# Nanobody replacements against a bacterial phosphatidylethanolamine-binding protein

Target, phosphatidylethanolamine-binding protein: MEAMKISSPAFAHNQQIPSRYTCDGDDINPPLHIENIPAGTKSLALIVEDPDAPSGLWVHWLLWNIAPHQAEIGENSSPKEAMAGRNDFRRTAYGGPCPPSGSHRYIFRLFALDRLLPLAGGSSKQQLEAAMEGHVLGSAQLIGLYSRQ

Starting nanobody, numbered sequentially: QVQLQESGGGLVQAGGSLRLSCAASGRTWTIRYVGWFRQAPGKEREFVAAIRLAKGSTYDADSVKGRFAISRDNAKNTVYLQMNSLKPEDTAVYYCAAHLGIENPRILEEYDYWGQGTQVTVSS

The predicted pose of the binder on its target:
């Protein structure tokens, strides 16, 4: 059985995220591709976070209720019917990498869920994780790196 | 999480100049824009100028265009507002503010953190 996969045409796993998708550029989400979504999936969720932030984990983007047949998320866009959560920039829109020093990892975590989540837009990562508990059919991740010049 | 401290306000005669400073501390890497707003007695707080810290692009209100210039020193986490050709109607408390997102930097409600303000008084 092929595992679910998340990738980007803009950067390879463990490679540098182009500055366009960061605070040094247009600060928009990169394009993402999704493959091998498990049978029985009713929705997808995405968590983008930096585990290397000075304050600990830093949440950059939260999406859920993404349609289960969604093969792509285009740059600078959200899937039509997806809900967005509040990130650590206090926004619901993607906030790009902006590490104060060094190279940080930016982890795009994708989850396949067996249901739609009854979770209001603007909810926190903690609330999203609580809502997903017991409903995850599969997961995948894509790691991008970024350092500022 | 972000703290902002204005300085440089004071009393100045019409036609004169002042430079305001806004020093940021705390999680300064999260800031996308720094903006200046002002509030005259009996009036609503209004946009003056903003700067995008990463790229240095600037925005200013029509009422100050050509007279005020915003700039930044990212190494010092400080933003400056150079105010020239001051008029009595520029009299106000000036506030710096930090905007963590990329939404329109002219919009007061988009700003997340605010300084305490510094008084600028322009005498005629």
């Amino acid at each position: 059985m092929e595992a679910m996969k998340i990738s980007s045409p803009a950067f390879a796993h463990n490679q540098q995220i182009p500055s366009r998708y960061t605070c040094d550029g247009d600060d928009i989400n990169p394009p993402l591709h999704i493959e091998n979504i498990p049978a029985g999936t009713k929705s997808l969720a995405l968590i983008v976070e930096d585990p290397d932030a000075p304050s600990g984990l830093w949440v950059h983007w939260l999406l859920w209720n993404i349609a289960p047949h969604q093969a792509e998320i285009g740059e600078n866009s959200s899937p039509k019917e997806a809900m967005a959560g509040r990130n650590d920039f206090r926004r619901t829109a993607y906030g790009g990498p902006c590490p104060p020093s060094g190279s940080h990892r930016y982890i795009f975590r994708l989850f396949a869920l067996d249901r739609l989540l009854p979770l209001a837009g603007g909810s926190s990562k903690q609330q999203l994780e609580a809502a997903m508990e017991g409903h995850v059919l599969g997961s995948a991740q894509l790691i991008g790196l970024y350092s500022r010049q | 999480q972000v703290q902002l401290q204005e300085s440089g306000g004071g009393l100045v005669q019409a036609g004169g100049s002042l430079r305001l400073s806004c020093a940021a501390s705390g999680r300064t890497w999260t800031i996308r824009y720094v903006g200046w707003f002002r509030q005259a007695p009996g009036k609503e707080r209004e946009f003056v100028a903003a700067i995008r810290l990463a790229k240095g692009s600037t925005y200013d209100a029509d009422s100050v265009k050509g007279r005020f210039a915003i700039s930044r020193d990212n190494a010092k986490n400080t933003v400056y507002l150079q105010m020239n050709s001051l008029k009595p109607e520029d009299t106000a408390v000036y506030y710096c503010a930090a905007h963590l997102g990329i939404e329109n930097p002219r919009i007061l409600e988009e700003y997340d953190y605010w300084g305490q303000g510094t008084q600028v008084t322009v005498s005629s």

All structures and binding outcomes here are predictions, with no measurements behind them.

## Tyrosine at 52, glutamine at 102, asparagine at 112

The first design gives the binder tyrosine in place of Arg52, glutamine in place of Ile102 and asparagine in place of Asp112. The original contacts are unknown because the starting nanobody cannot be placed reliably. In this model, the replacements appear to weaken binding, so the start remains the current lead.

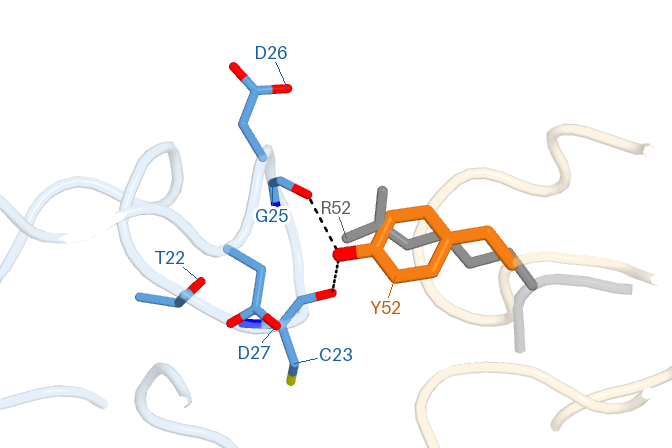
Tyrosine (orange) in place of binder Arg52 (gray), with target Thr22, Cys23 and Gly25 to Asp27 (blue). Here and below, any dashes link polar atoms that lie close in one sampled model; some don't hold up in repeat predictions, and the text doesn't count them.

## Glutamate at 102

This design puts glutamate in place of Ile102 in the binder's CDR3 loop. Modeling suggests a loss of affinity. Neither version has a dependable pose to explain why.

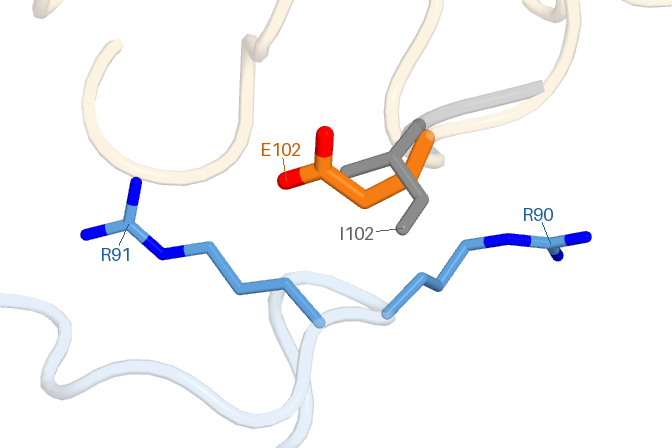
Glutamate in place of Ile102, with target Arg90 and Arg91, the old binder overlaid on the new pose.

## Leucine at 52

With leucine in place of Arg52 in CDR2, the binder is predicted to bind more loosely. Losing the positive charge may matter, but the contacts remain uncertain.

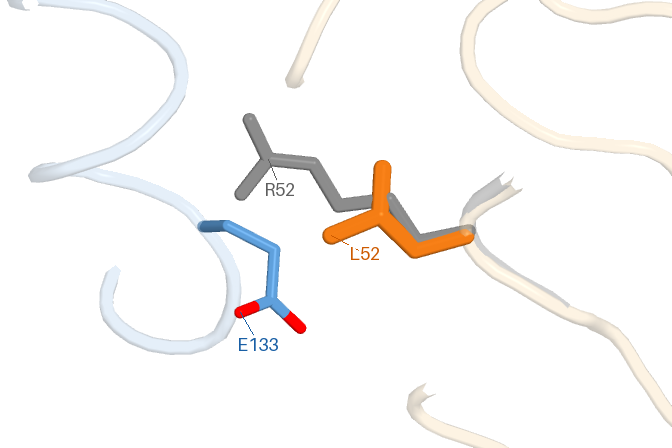
Leucine in place of Arg52, with target Glu133, the old binder overlaid on the new pose.

## Phenylalanine at 110

The binder takes phenylalanine in place of Glu110 in CDR3. The complex is expected to be looser than with the current lead. No trustworthy structure accounts for the cost of trading this acid for a ring.

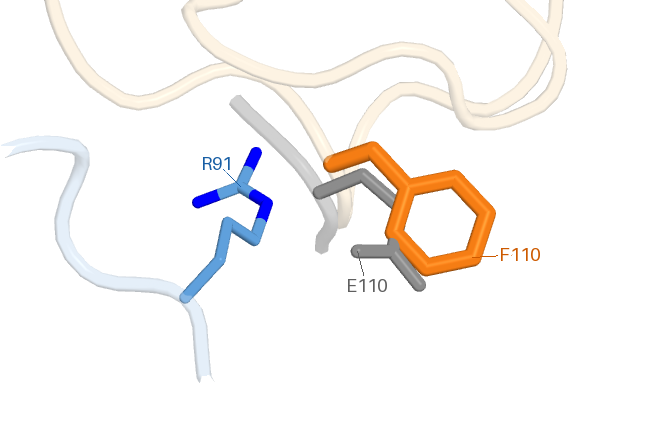
Phenylalanine in place of Glu110, with target Arg91.

## Glutamine at 30, arginine at 100, aspartate at 101

This binder carries glutamine in place of Thr30, arginine in place of Leu100 and aspartate in place of Gly101. In the model, it appears worse at binding. Its placement is unresolved, and the three effects cannot be separated.

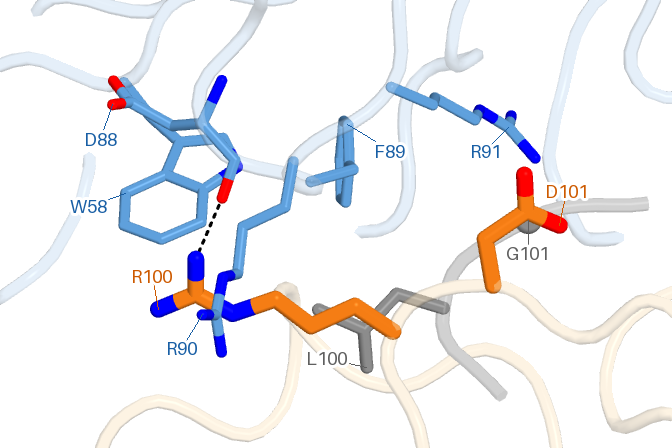
Arginine in place of Leu100 and aspartate in place of Gly101, with target Trp58 and Asp88 to Arg91.

## Leucine at 55

Next comes leucine in place of Lys55, a CDR2 residue with unknown contacts. Modeling suggests a large gain in affinity, and this design becomes the current lead.

The binder now adopts a credible pose, with Leu55 grazing target Asp24 and Gly25. A nonpolar side chain may suit the exposed backbone at that glycine, although such light contact hardly explains so large a gain.

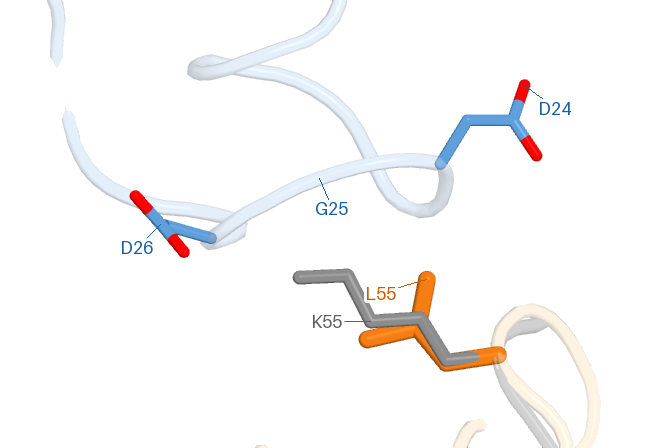
Leucine in place of Lys55, with target Asp24, Gly25 and Asp26.

## Arginine at 101

Binder Gly101 lightly touches target Arg91. With arginine in place of this glycine, the binder is predicted to bind far more loosely. The pose becomes uncertain. Crowding or lost backbone freedom could be responsible, perhaps compounded by repulsion between the arginines.

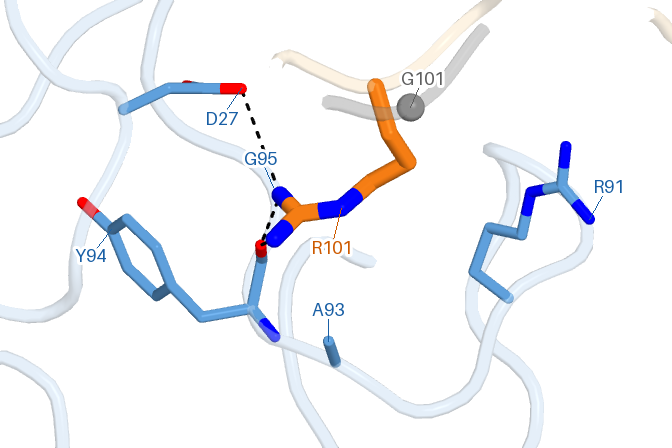
Arginine in place of Gly101, with target Asp27, Arg91 and Ala93 to Gly95.

## Leucine at 32, asparagine at 55, tyrosine at 99

This design combines leucine in place of Arg32, asparagine in place of Leu55 and tyrosine in place of His99. Binder Arg32 rests against target Cys23 and Phe89, forms a salt bridge with Asp27 and hydrogen-bonds to the Gly96 backbone. Binder Leu55 grazes target Asp24 and Gly25, while His99 hydrogen-bonds to target Arg91.

The predicted complex is much looser than with the current lead. It has no reliable pose; lost polar bonds are a plausible cause, but no single replacement can be blamed.

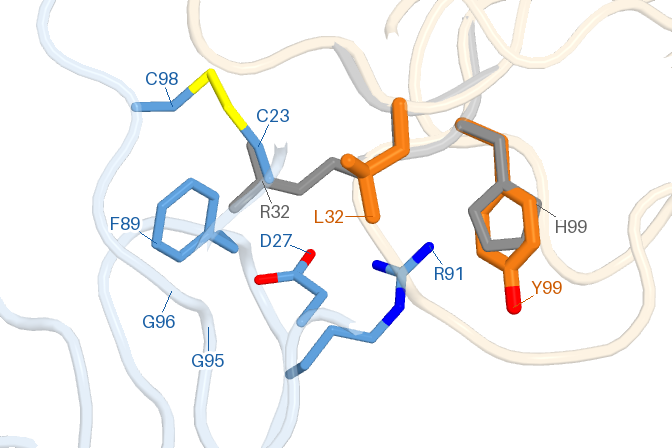
Leucine in place of Arg32 and tyrosine in place of His99, overlaid on the earlier pose, with target residues including Asp27, Phe89 and Arg91.

## Glycine at 54, threonine at 102, alanine at 107

The binder receives glycine in place of Ala54, threonine in place of Ile102 and alanine in place of Ile107. Ala54 brushes target Cys23, Asp24 and Arg148, Ile102 lies against target Asp27, and Ile107 makes no lasting contact. In this model, the replacements appear to improve binding, and all three join Leu55 in the current lead.

Gly54 still brushes target Cys23 and Asp24, and Thr102 stays against Asp27. Binder Arg32 gains packing against target Asp27, as does Leu55 against Gly25, while binder Arg52 loses a hydrogen bond to the target's Cys23 backbone. The smaller residues may together let the loops settle differently.

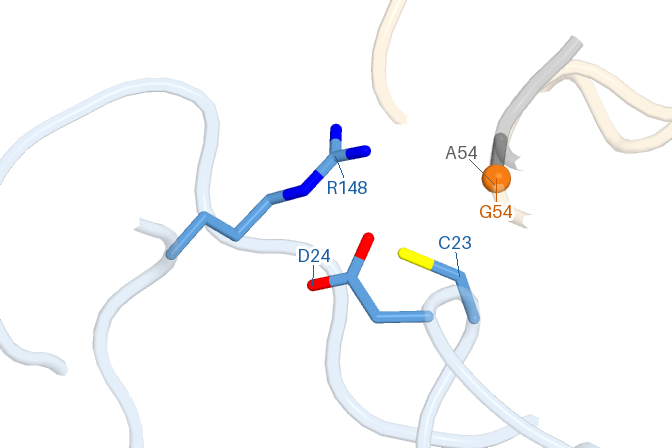
Glycine in place of Ala54, with target Cys23, Asp24 and Arg148.

## Glutamine at 32

This design puts glutamine in place of Arg32, the CDR1 residue engaging target Cys23, Asp27, Phe89 and Gly96. Modeling suggests a steep loss of affinity. No dependable pose remains, plausibly because the shorter, neutral glutamine cannot form the salt bridge.

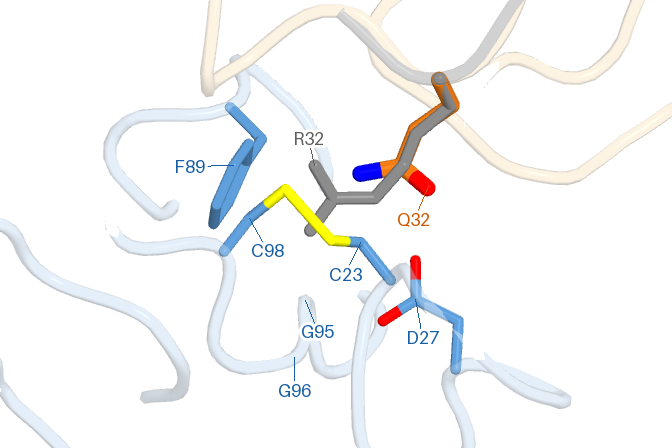
Glutamine in place of Arg32, overlaid on the earlier pose, with target residues including Cys23, Asp27 and Phe89.

## Lysine at 32

Lysine in place of Arg32 keeps a positive charge at the binder position paired with target Asp27. After this replacement, the binder is expected to bind much more loosely, and its placement is uncertain. Charge alone seems insufficient: arginine's flat, branched tip can pack and donate hydrogen bonds in ways lysine cannot.

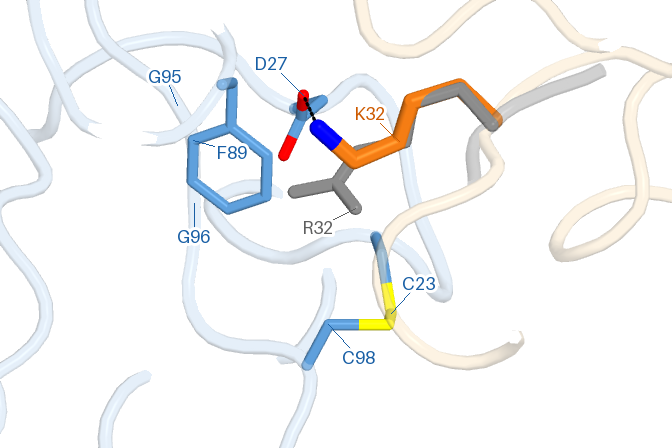
Lysine in place of Arg32, with target residues including Asp27, Phe89 and Gly96.

## Alanine at 55

Here the binder has alanine in place of Leu55, which sits against target Gly25. The complex is predicted to be looser than with the current lead. Ala55 only skims target Cys23 to Gly25, although binder Arg52 gains contact with target Asp26. A methyl group is probably too short to reproduce leucine's packing.

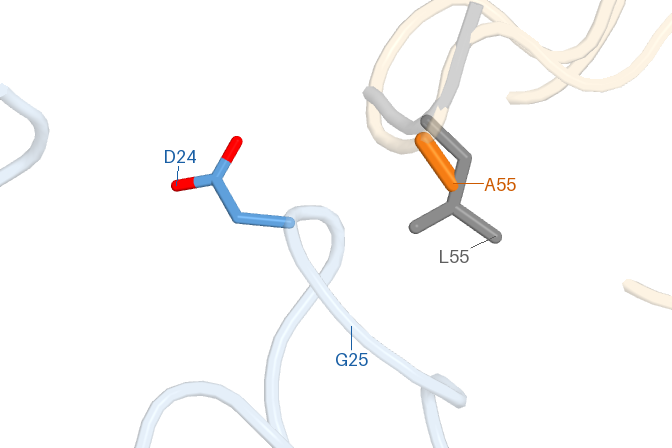
Alanine in place of Leu55, with target Asp24 and Gly25.

## Valine at 32

Valine in place of Arg32 puts a nonpolar group where the binder meets target Cys23, Asp27 and Phe89. In this model, binding appears far worse. No convincing pose emerges, probably because valine has neither arginine's reach nor its polar bonds.

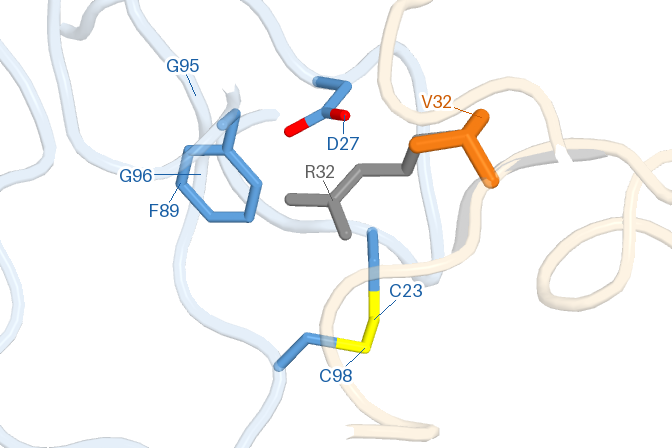
Valine in place of Arg32, overlaid on the earlier pose, with target residues including Cys23, Asp27 and Phe89.

## Glycine at 106

This design has glycine in place of Arg106, a CDR3 residue without persistent target contact. Modeling suggests a gain in affinity, making this the current lead. Gly106 has no stable partner either, so contacts do not explain the result. An indirect effect on loop shape or charge is possible.

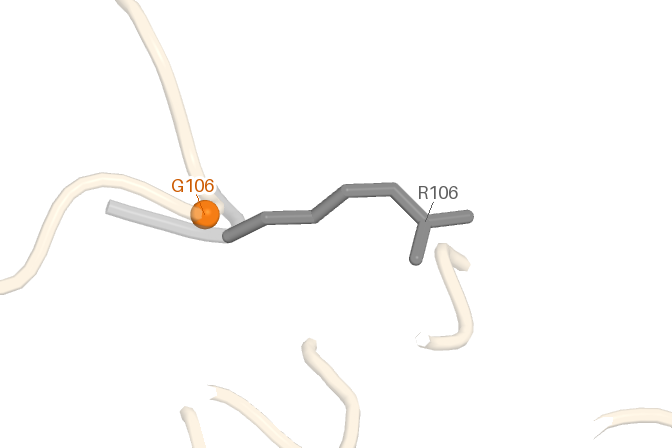
Glycine in place of Arg106, with no target residue near enough to draw.

## Alanine at 54, lysine at 55, leucine at 99

The binder takes alanine in place of Gly54, lysine in place of Leu55 and leucine in place of His99. The outgoing residues respectively brush target Cys23 and Asp24, rest on Gly25 and hydrogen-bond to Arg91. After these replacements, the binder is predicted to bind far more loosely.

Ala54 keeps the light contacts, and Lys55 rests on target Gly25 while adding a salt bridge to Asp26. Binder Glu103 gains packing and a salt bridge with target Arg91, which Leu99 merely grazes. The lost His99 hydrogen bond may matter, as may restoring lysine, which fares poorly at 55 in the starting design. Extra salt bridges do not guarantee better predicted binding.

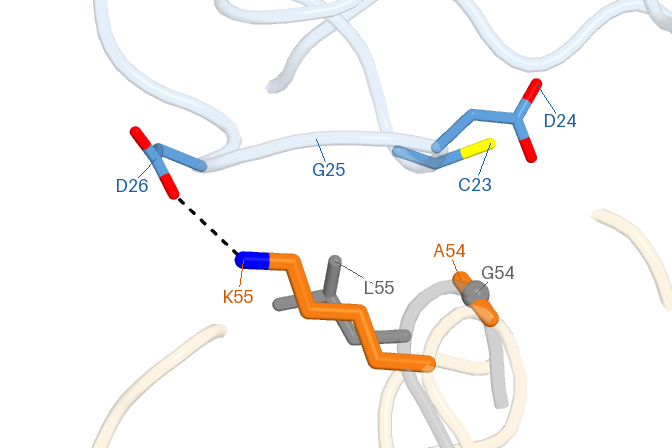
Lysine in place of Leu55 and alanine in place of Gly54, with target Cys23 to Asp26.

## Asparagine at 101

This design puts asparagine in place of binder Gly101, which just reaches target Arg91. The complex is expected to be much looser than with the current lead.

Asn101 presses against Arg91 and binder Tyr113 gains a hydrogen bond to target Arg90, but binder Trp29 loses its packing against target Trp58. As with arginine here, added bulk may disturb how the binder sits.

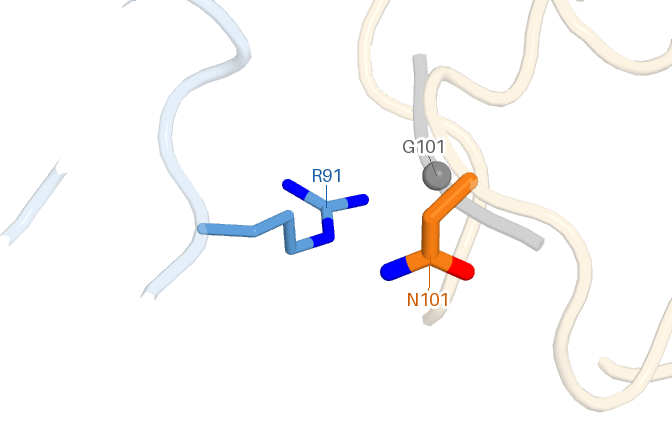
Asparagine in place of Gly101, with target Arg91.

## Phenylalanine at 29

The binder carries phenylalanine in place of Trp29, whose rings lie against target Pro54, Trp58 and Pro100. In this model, the replacement appears to weaken binding. Phe29 keeps the same partners, but its smaller ring probably covers this nonpolar patch less fully.

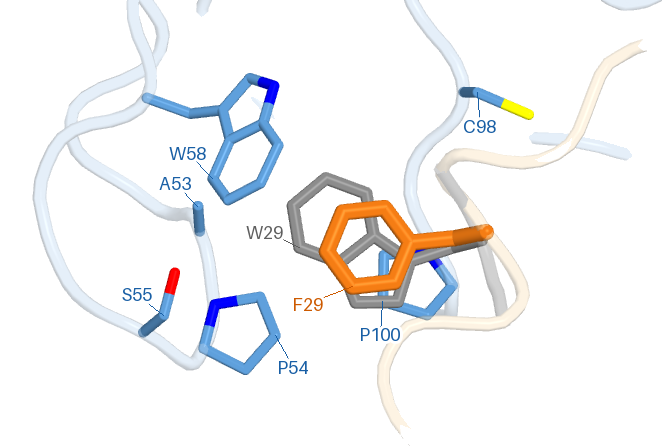
Phenylalanine in place of Trp29, with target residues including Pro54, Trp58 and Pro100.

## The resulting nanobody

The best design has glycine in place of Ala54, leucine in place of Lys55, threonine in place of Ile102, glycine in place of Arg106 and alanine in place of Ile107. It is predicted to bind far better than the start, with moderate confidence in the interface.

Final sequence: QVQLQESGGGLVQAGGSLRLSCAASGRTWTIRYVGWFRQAPGKEREFVAAIRLGLGSTYDADSVKGRFAISRDNAKNTVYLQMNSLKPEDTAVYYCAAHLGTENPGALEEYDYWGQGTQVTVSS

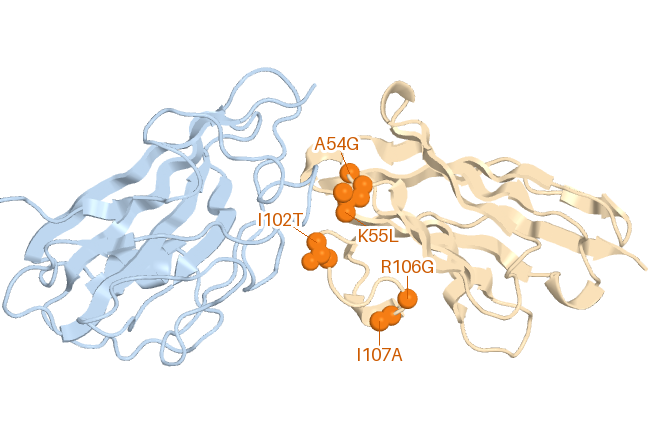
The final complex, with the target pale blue, the binder pale orange and side chains that differ from the start as orange spheres.

## What this target wants from a binder

On this surface, made mostly of loops, the predictions favor two CDR1 anchors. Binder Arg32 ties together target Cys23, Asp27, Phe89 and Gly96, while Trp29 supplies a broad aromatic face for target Pro54, Trp58 and Pro100. In support, binder Arg27 and Thr30 rest on target Trp58, and binder Thr30 and Leu100 on target Phe89.

Along the target's acidic loop, they favor leucine at binder position 55 against target Gly25, whose backbone also hydrogen-bonds to binder Arg52. The target's basic residues meet polar partners: binder His99 and the Glu110 backbone hydrogen-bond to Arg91, and binder Asp112 forms salt bridges with Arg90 and Arg91.

Glycine is favored at binder positions 101 and 106, while Gly54, Thr102 and Ala107 are supported only as a group. The predictions argue against replacing the binder's Arg32, even with lysine, shrinking Trp29, adding bulk at 101, or putting lysine or alanine at 55.